# A nanobody against a cobalamin-binding domain

The surface covered by this nanobody (VHH) combines helices, β-strands and connecting loops, with charged side chains scattered among nonpolar ones. It belongs to a cobalamin B12-binding domain-containing protein from Desulfobacula sp. Every structure and outcome here is computed, and none has been confirmed by experiment.

Target sequence: MSKESLIKQARQAVIDGDEEAAEAVAKMVIAEGINPVEIINEALTPAMTEVGDGFANEEISLPGVLIAADAMTKAIEILEPHISADEVPENMGTVVIGTIEGDIHDIGKRIVATMLRVYGFEVHDLGRDVPIDVFVEKVKELKPDIVGTSS

Starting nanobody: EVQLVESGGGVVQPGRSLRLSCAASGFTIAISAMHWVRQAPGKGLEWIGNIARSGWKNYNPSLKSLVTISRDDSTNTLYLQMNSLRAEDTAIYYCAREPGMSVNVGDPDELDYWGKGTLVTVSS

Backbone model:
């Protein structure tokens, strides 16, 4: 199966939010010996950008964005182990995220964390109900590029 | 094929130190967050800590002073250094991979590949 055909299939799987199709195409990419980094850059990232644009234009619902991100995440999980050591991409930056003590609402944090991971950020997820002093100390230790809280 | 193989376990006297190794094959260890987790007899899994792609480390607060996680990218190997071992440190020790750019602290829900574990017995 050609690289161009697999790019098209991978892009469509992400746009459709089809995790099973995303997994299947990622496995075929590996079986065909195609460079995983090329598929990420040429199919997955552009597809997710298109989904994000559709959300901004109110053409795609928030649930549609989330299932697209889930599909992209599934494909990346299959592809990542096959990235060679000299092609390991630099992350876009580091993020510390968590919900603050007294706030157990975790859904918005998960959405933001998922989108940041899709765009290549290293996301340190402290979980929910994080004591403020623990959160501040972790931020001082890691010195992240981005800090995210939901409260 | 992704494999994680722990080694370095065995019987050790209380107060001693021990270094465990986790040899990775089939993927580049530096691309993923890597975790150490243990299970004592009759207990659930206890998260020890992780090392992120950036090299930054997170530790279980209760173990932070006793353990150090490191990674050797040239040998594709993860390490756990344990000091001042106690009888309660008797457990099967596992290394595991967290996929993607995620680095979960204290809740290893999304670990996709696990080693078979290495037994550490701390006994006089």
């Amino acid at each position: 199966m050609s690289k161009e055909s697999l790019i098209k299939q991978a892009r469509q799987a992400v746009i459709d939010g089809d995790e099973e199709a995303a997994e299947a195409v990622a496995k075929m990419v590996i079986a065909e010996g195609i460079n995983p980094v090329e598929i990420i850059n040429e199919a997955l990232t552009p597809a997710m950008t298109e989904v994000g644009d559709g959300f901004a234009n109110e053409e795609i619902s928030l649930p549609g964005v989330l299932i697209a991100a889930d599909a992209m995440t599934k494909a990346i999980e299959i592809l990542e182990p096959h990235i060679s050591a000299d092609e390991v991409p630099e992350n876009m930056g580091t993020v510390v995220i968590g919900t603050i003590e007294g706030d157990i609402h975790d859904i918005g944090k998960r959405i933001v964390a998922t989108m940041l991971r899709v765009y290549g950020f290293e996301v340190h997820d402290l979980g929910r109900d994080v004591p403020i002093d623990v959160f501040v100390e972790k931020v001082k230790e890691l010195k992240p590029d981005i800090v995210g809280t939901s409260s | 094929e992704v494999q994680l193989v722990e080694s370095g376990g065995g019987v050790v006297q209380p107060g001693r130190s021990l270094r465990l190794s986790c040899a990775a094959s089939g993927f580049t260890i530096a691309i993923s967050a890597m975790h150490w987790v243990r299970q004592a007899p009759g207990k659930g899994l206890e998260w020890i800590g992780n090392i992120a792609r950036s090299g930054w480390k997170n530790y279980n607060p209760s173990l932070k002073s006793l353990v150090t996680i490191s990674r050797d990218d040239s040998t594709n190997t993860l390490y756990l250094q344990m000091n001042s071992l106690r009888a309660e440190d008797t457990a099967i020790y596992y290394c595991a991979r967290e996929p993607g750019m995620s680095v979960n602290v204290g809740d290893p829900d999304e670990l996709d590949y696990w080693g078979k574990g290495t037994l550490v017995t701390v006994s006089s």

Numbering is sequential along each chain and follows no antibody scheme. Each mutant is built on, and compared with, the best design so far, called the template.

## The CDR1 and CDR2 loops

The first mutant combines F27D in CDR1 with S54F in CDR2. The starting nanobody cannot be placed reliably on the target, so neither original residue has assignable contacts. When the pair is introduced, predicted binding declines. The mutant's placement is also uncertain, leaving no structural explanation, and the template stands.

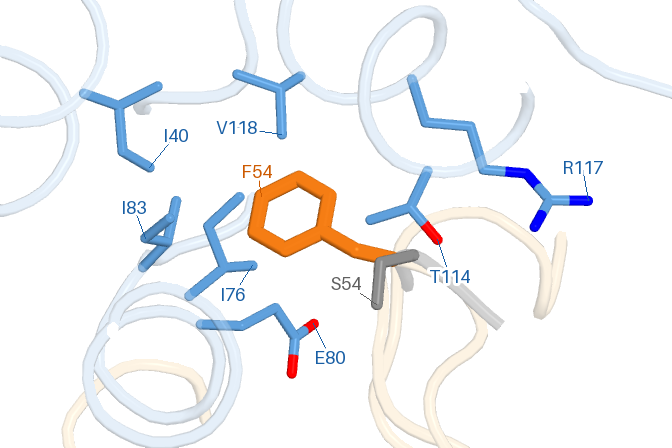
S54F, with the old binder laid onto the new pose near target I76, E80 and R117; the old side chain is gray, the new one orange and target residues blue. These views use one predicted model apiece and draw its polar contacts as dashes; the discussion ignores those that don't recur across predictions.

The next mutant carries F27M alone, again with no defined partner for the phenylalanine. Here predicted binding improves, and the mutant becomes the template. The nanobody now settles into a defined position, with M27 against target P81. A flexible, nonpolar chain may fit this proline more easily than a rigid aromatic ring does.

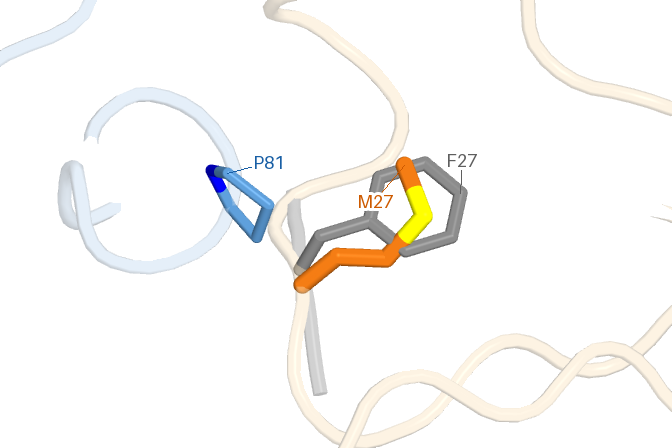
F27M beside target P81.

I31L and W56T alter both loops. Binder I31 rests against target E80, I83 and V88, while W56 spreads over target T94, H124, L142, K143 and P144. The model indicates that the pair weakens the interface, and neither substitution is kept. No dependable pose remains. Leucine's different branching or threonine's small, polar side chain could spoil the packing, but their effects cannot be separated.

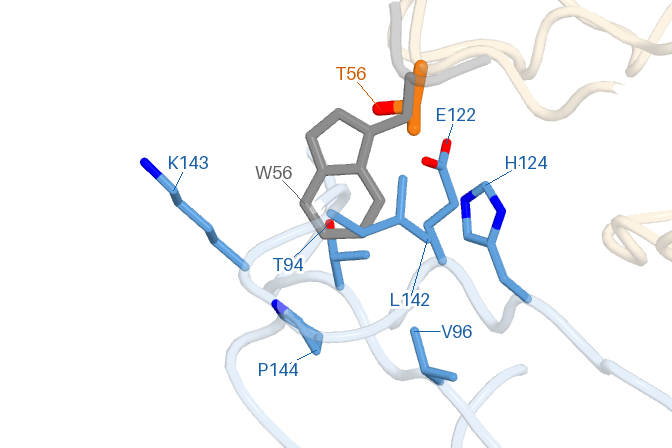
W56T among target T94, H124, L142, K143 and P144.

## CDR3 around positions 100 to 102

M101N replaces a methionine that lies against target N91, R117, F121 and E122 and shares a backbone hydrogen bond with V123. With asparagine in place, the target is predicted to be engaged far less well than by the template. The complex loses its defined arrangement, probably because a short amide cannot reproduce methionine's long nonpolar surface.

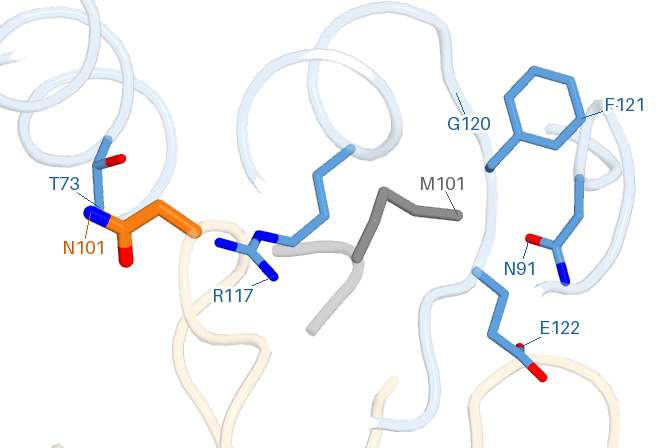
M101N laid onto the template's pose, near target N91, R117, F121 and E122.

Another mutant joins A30L in CDR1 to G100D. Binder A30 only grazes target V88, whereas the backbone of G100 hydrogen-bonds to target E80. Against the template, this pair is expected to lose heavily on binding. Its contacts cannot be assigned. A carboxylate beside E80 may be repelled, and the loop may need glycine's flexibility, although A30L could also contribute.

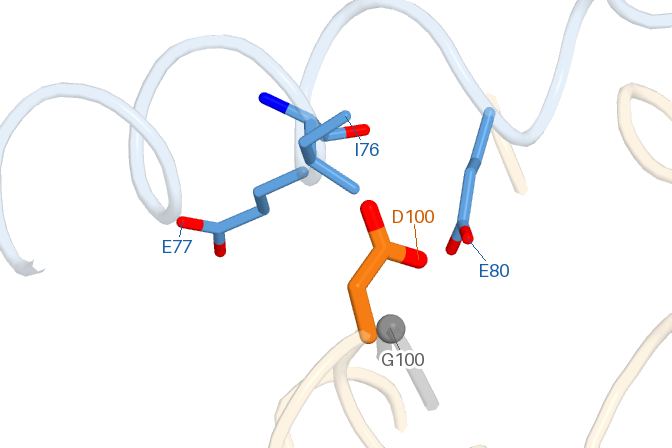
G100D laid onto the template's pose, near target I76, E77 and E80.

M101N then appears together with S102I. Both original residues lean on target R117, the methionine also reaching N91, F121 and E122. According to the structural model, the pair sharply decreases binding, and no trustworthy placement emerges. Since M101N alone causes a large predicted loss, the result says little about isoleucine at 102.

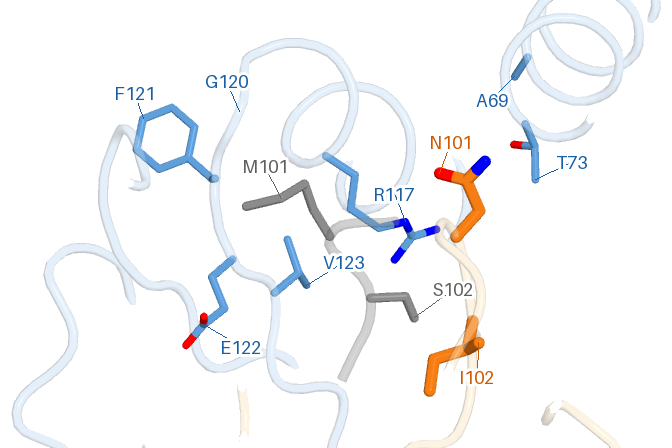
M101N and S102I laid onto the template's pose, near target R117, F121, E122 and V123.

M101Y puts an aromatic ring where methionine meets those same target residues. When it enters the template, computed binding falls steeply, and the pose becomes uncertain. With both a smaller amide and a larger ring disfavored, the site appears to suit a slender, flexible, nonpolar chain. The template still carries only F27M.

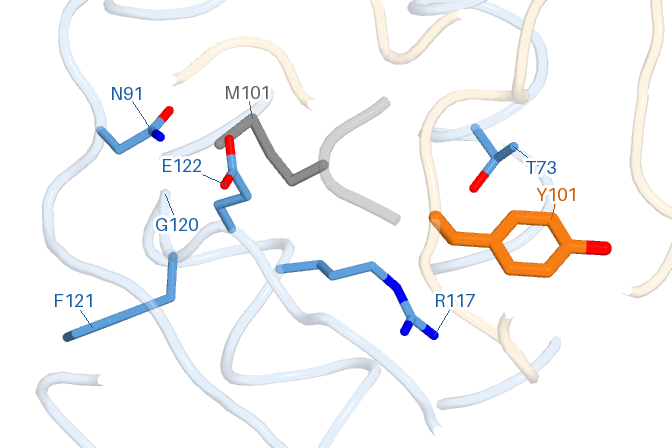
M101Y laid onto the template's pose, near target N91, R117, F121 and E122.

## CDR2 and the target strand bearing E122

S54T is paired with N104Q in CDR3. Binder S54 hydrogen-bonds to target E122 through both backbone and side chain, while N104 just brushes target D125. The prediction is that binding deteriorates markedly, with no clear docking position. Threonine retains a hydroxyl, but its extra methyl group may disturb the hydrogen-bond geometry. An effect of the longer glutamine cannot be excluded.

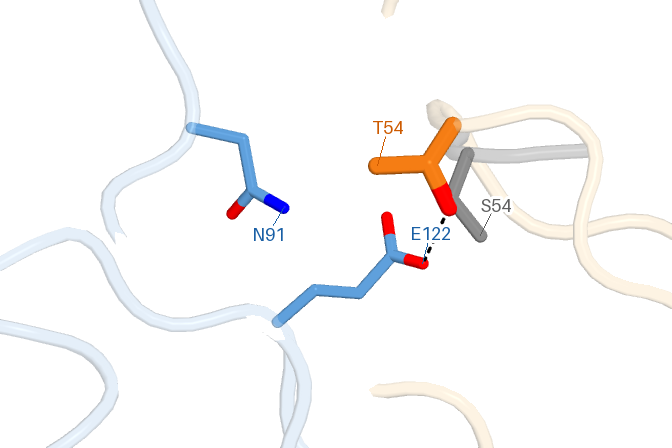
S54T beside target N91 and E122.

S54G removes the hydroxyl that bonds to target E122, and the accompanying Y113H changes a CDR3 residue in slight contact with target E77. The model reports a much weaker interface and cannot settle on a pose. Loss of the serine's hydrogen bond is a plausible cause, though this mutant does not isolate it.

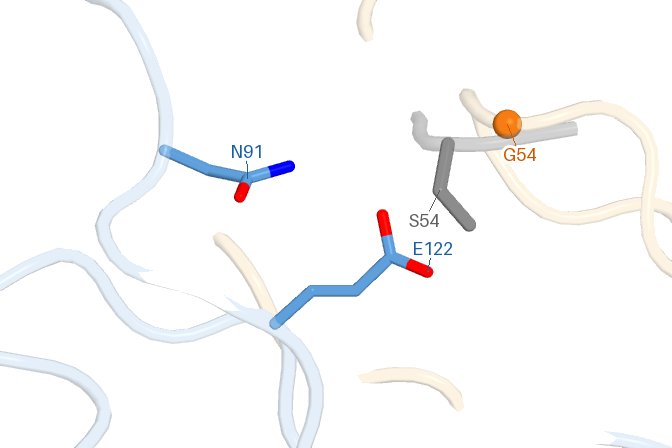
S54G beside target N91 and E122.

R53Q comes with Y113F. Binder R53 forms a salt bridge with target E80, lies against V88, hydrogen-bonds to the backbone of P89 and uses its own backbone to bond to E122. Y113 has only its glancing contact with target E77. With both substitutions in place, modelled engagement is far poorer, and the template is retained. The new contacts are unresolved, but glutamine cannot form the salt bridge, which makes R53Q the likelier cause.

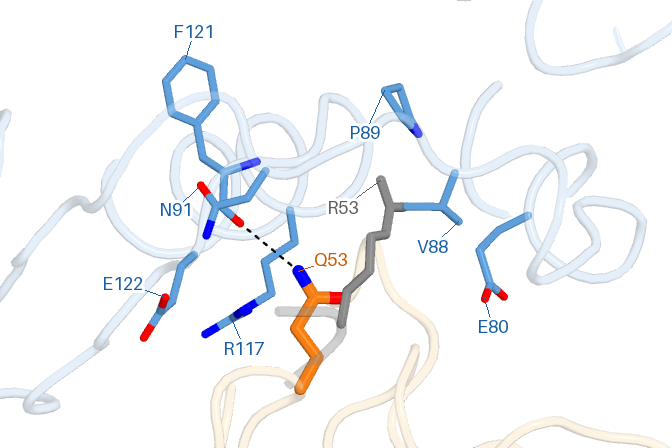
R53Q among target E80, V88, P89 and E122.

A30R and W56I change the alanine that skims target V88 and the tryptophan that covers target T94, H124 and L142 through P144. Against the template, this mutant is expected to win on binding, and both substitutions are carried forward. R30 now packs against V88, while I56 keeps T94, H124 and L142 and gives up K143 and P144. Arginine's longer reach may add useful packing while a compact hydrophobe suffices at 56, but the gain can only be assigned to the pair.

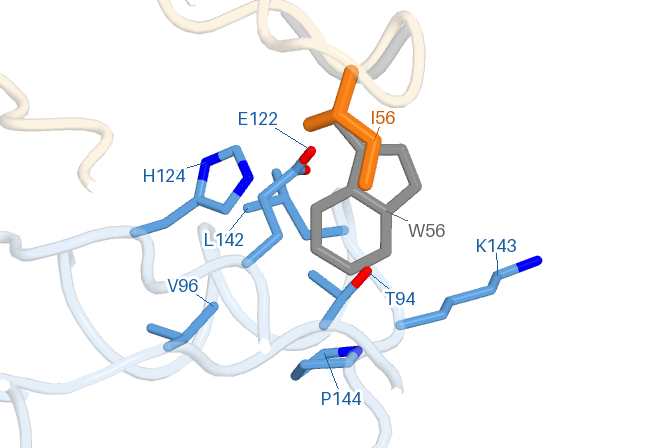
W56I among target T94, H124, L142, K143 and P144.

On this new template, G26F replaces a CDR1 glycine at the fringe of target P81, and A52K replaces an alanine nestled against target E122. According to the model, the pair greatly decreases binding and leaves the pose undefined. Lysine might seem a natural partner for glutamate, but there may be too little room for it. The added ring at 26 could also interfere.

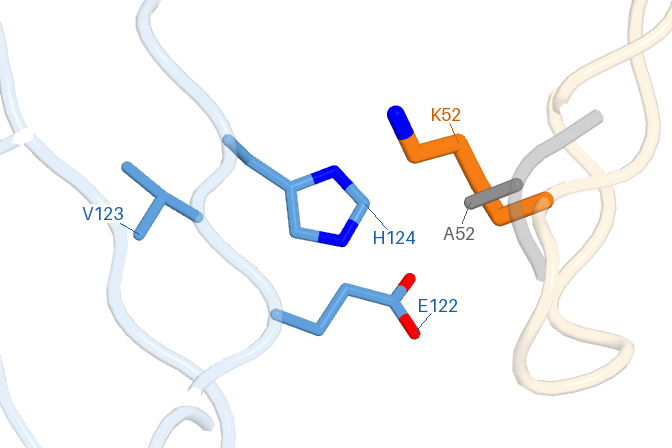
A52K beside target E122, V123 and H124.

A52N, made alone, is a more modest enlargement of the alanine facing target E122. When it is introduced, predicted binding drops sharply, and the template keeps its alanine. No reliable contacts remain to inspect. Together with the lysine mutant, this suggests that small size matters more at 52 than the ability to make polar interactions.

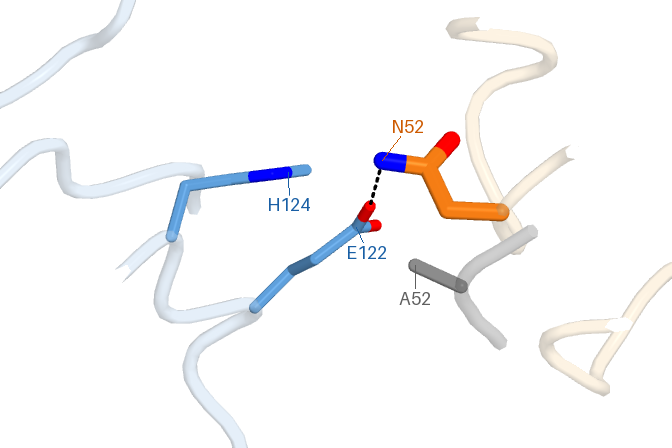
A52N beside target E122 and H124.

## CDR3 and the surface around target D125

S102I is now combined with N104S. In the current template, S102 makes only light contact with target R117 and V123, as N104 does with D125. Here computed binding improves, and this mutant becomes the template. I102 fits against target A113, V123 and D125, while S104 stays at the edge of D125. Added nonpolar packing at 102 is a reasonable explanation, although neither substitution is tested alone.

The wider interface also shifts. Binder M101 gains packing against target I76 and a hydrogen bond from its backbone to R117, while binder R53 comes near the like charge of R117. Binder V2 and A52 lose their packing against target P81 and E122, respectively, and G100 loses its bond to E80.

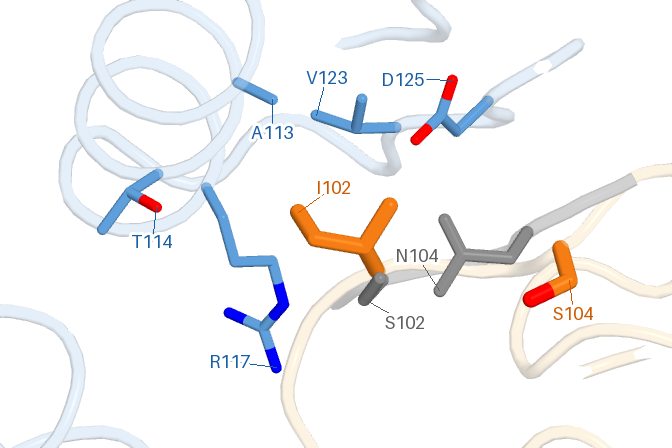
S102I and N104S among target A113, R117, V123 and D125.

R53Y and I102Y replace the arginine paired with target E80 and the isoleucine lying against target A113, V123 and D125. With the two tyrosines in place, the target is predicted to be engaged much less well, and neither is kept. Y53 rests against N91 and E122, without the salt bridge or the V88 contact. Y102 retains A113 and D125 and hydrogen-bonds to the latter, but loses V123. Elsewhere, binder I31 reaches target P81, and binder R97 forms a salt bridge with E80. These additions apparently fail to compensate for what is lost.

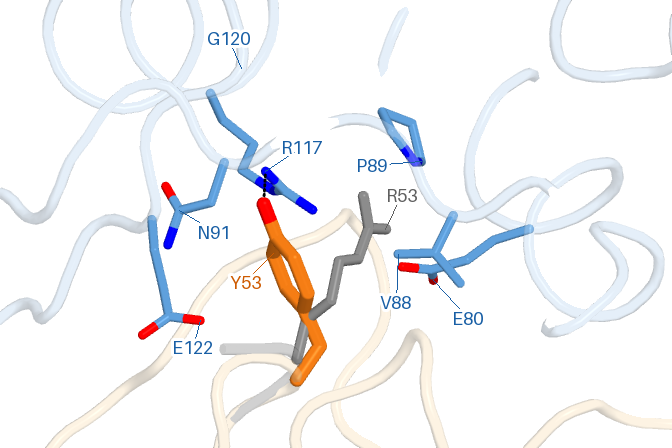
R53Y among target E80, V88, N91, R117 and E122.

## The interface as a whole

The best design carries F27M, A30R, W56I, S102I and N104S. Its predicted binding is far better than that of the starting nanobody, although confidence in the modelled interface is only moderate.

Final nanobody: EVQLVESGGGVVQPGRSLRLSCAASGMTIRISAMHWVRQAPGKGLEWIGNIARSGIKNYNPSLKSLVTISRDDSTNTLYLQMNSLRAEDTAIYYCAREPGMIVSVGDPDELDYWGKGTLVTVSS

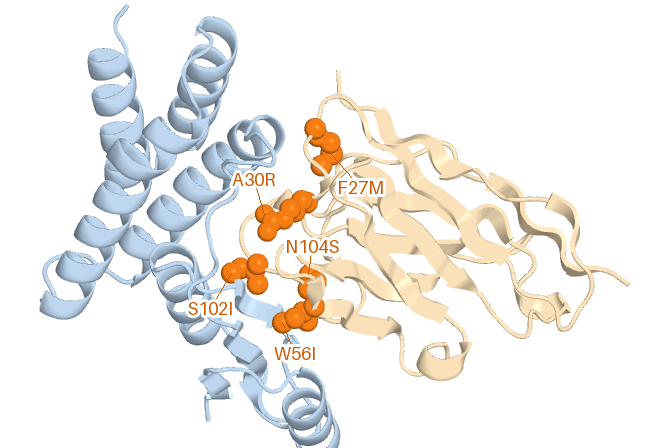
The whole final complex, with the target pale blue, the binder pale orange and side chains that differ from the start as orange spheres.

The modelled interface draws on all three loops, partly through positions that are never varied. In CDR3, V103 and V105 make backbone-to-backbone hydrogen bonds along the target strand bearing V123 and D125. In CDR1, T28 bonds to the backbone of target P81 and I83. Binder N58 hydrogen-bonds to target H124, and framework K64 forms a salt bridge with target E141.

Around these contacts, the predictions favor flexible or aliphatic hydrophobes on the binder: methionine at 27 against target P81, methionine at 101 against M72, I76 and R117, and isoleucines at 31, 56 and 102. They also favor arginine at 53 for target E80 and serine at 54 for E122, and they accommodate arginine at 30 and serine at 104. They disfavor enlarging A52 or placing a short polar or bulky aromatic residue at 101. Less certainly, they disfavor acidic residues at 27 and 100 and removal of the charge at 53. The predicted preferences are clearest at 27, 52 and 101, where single substitutions isolate the effect; the rest are inferred from pairs.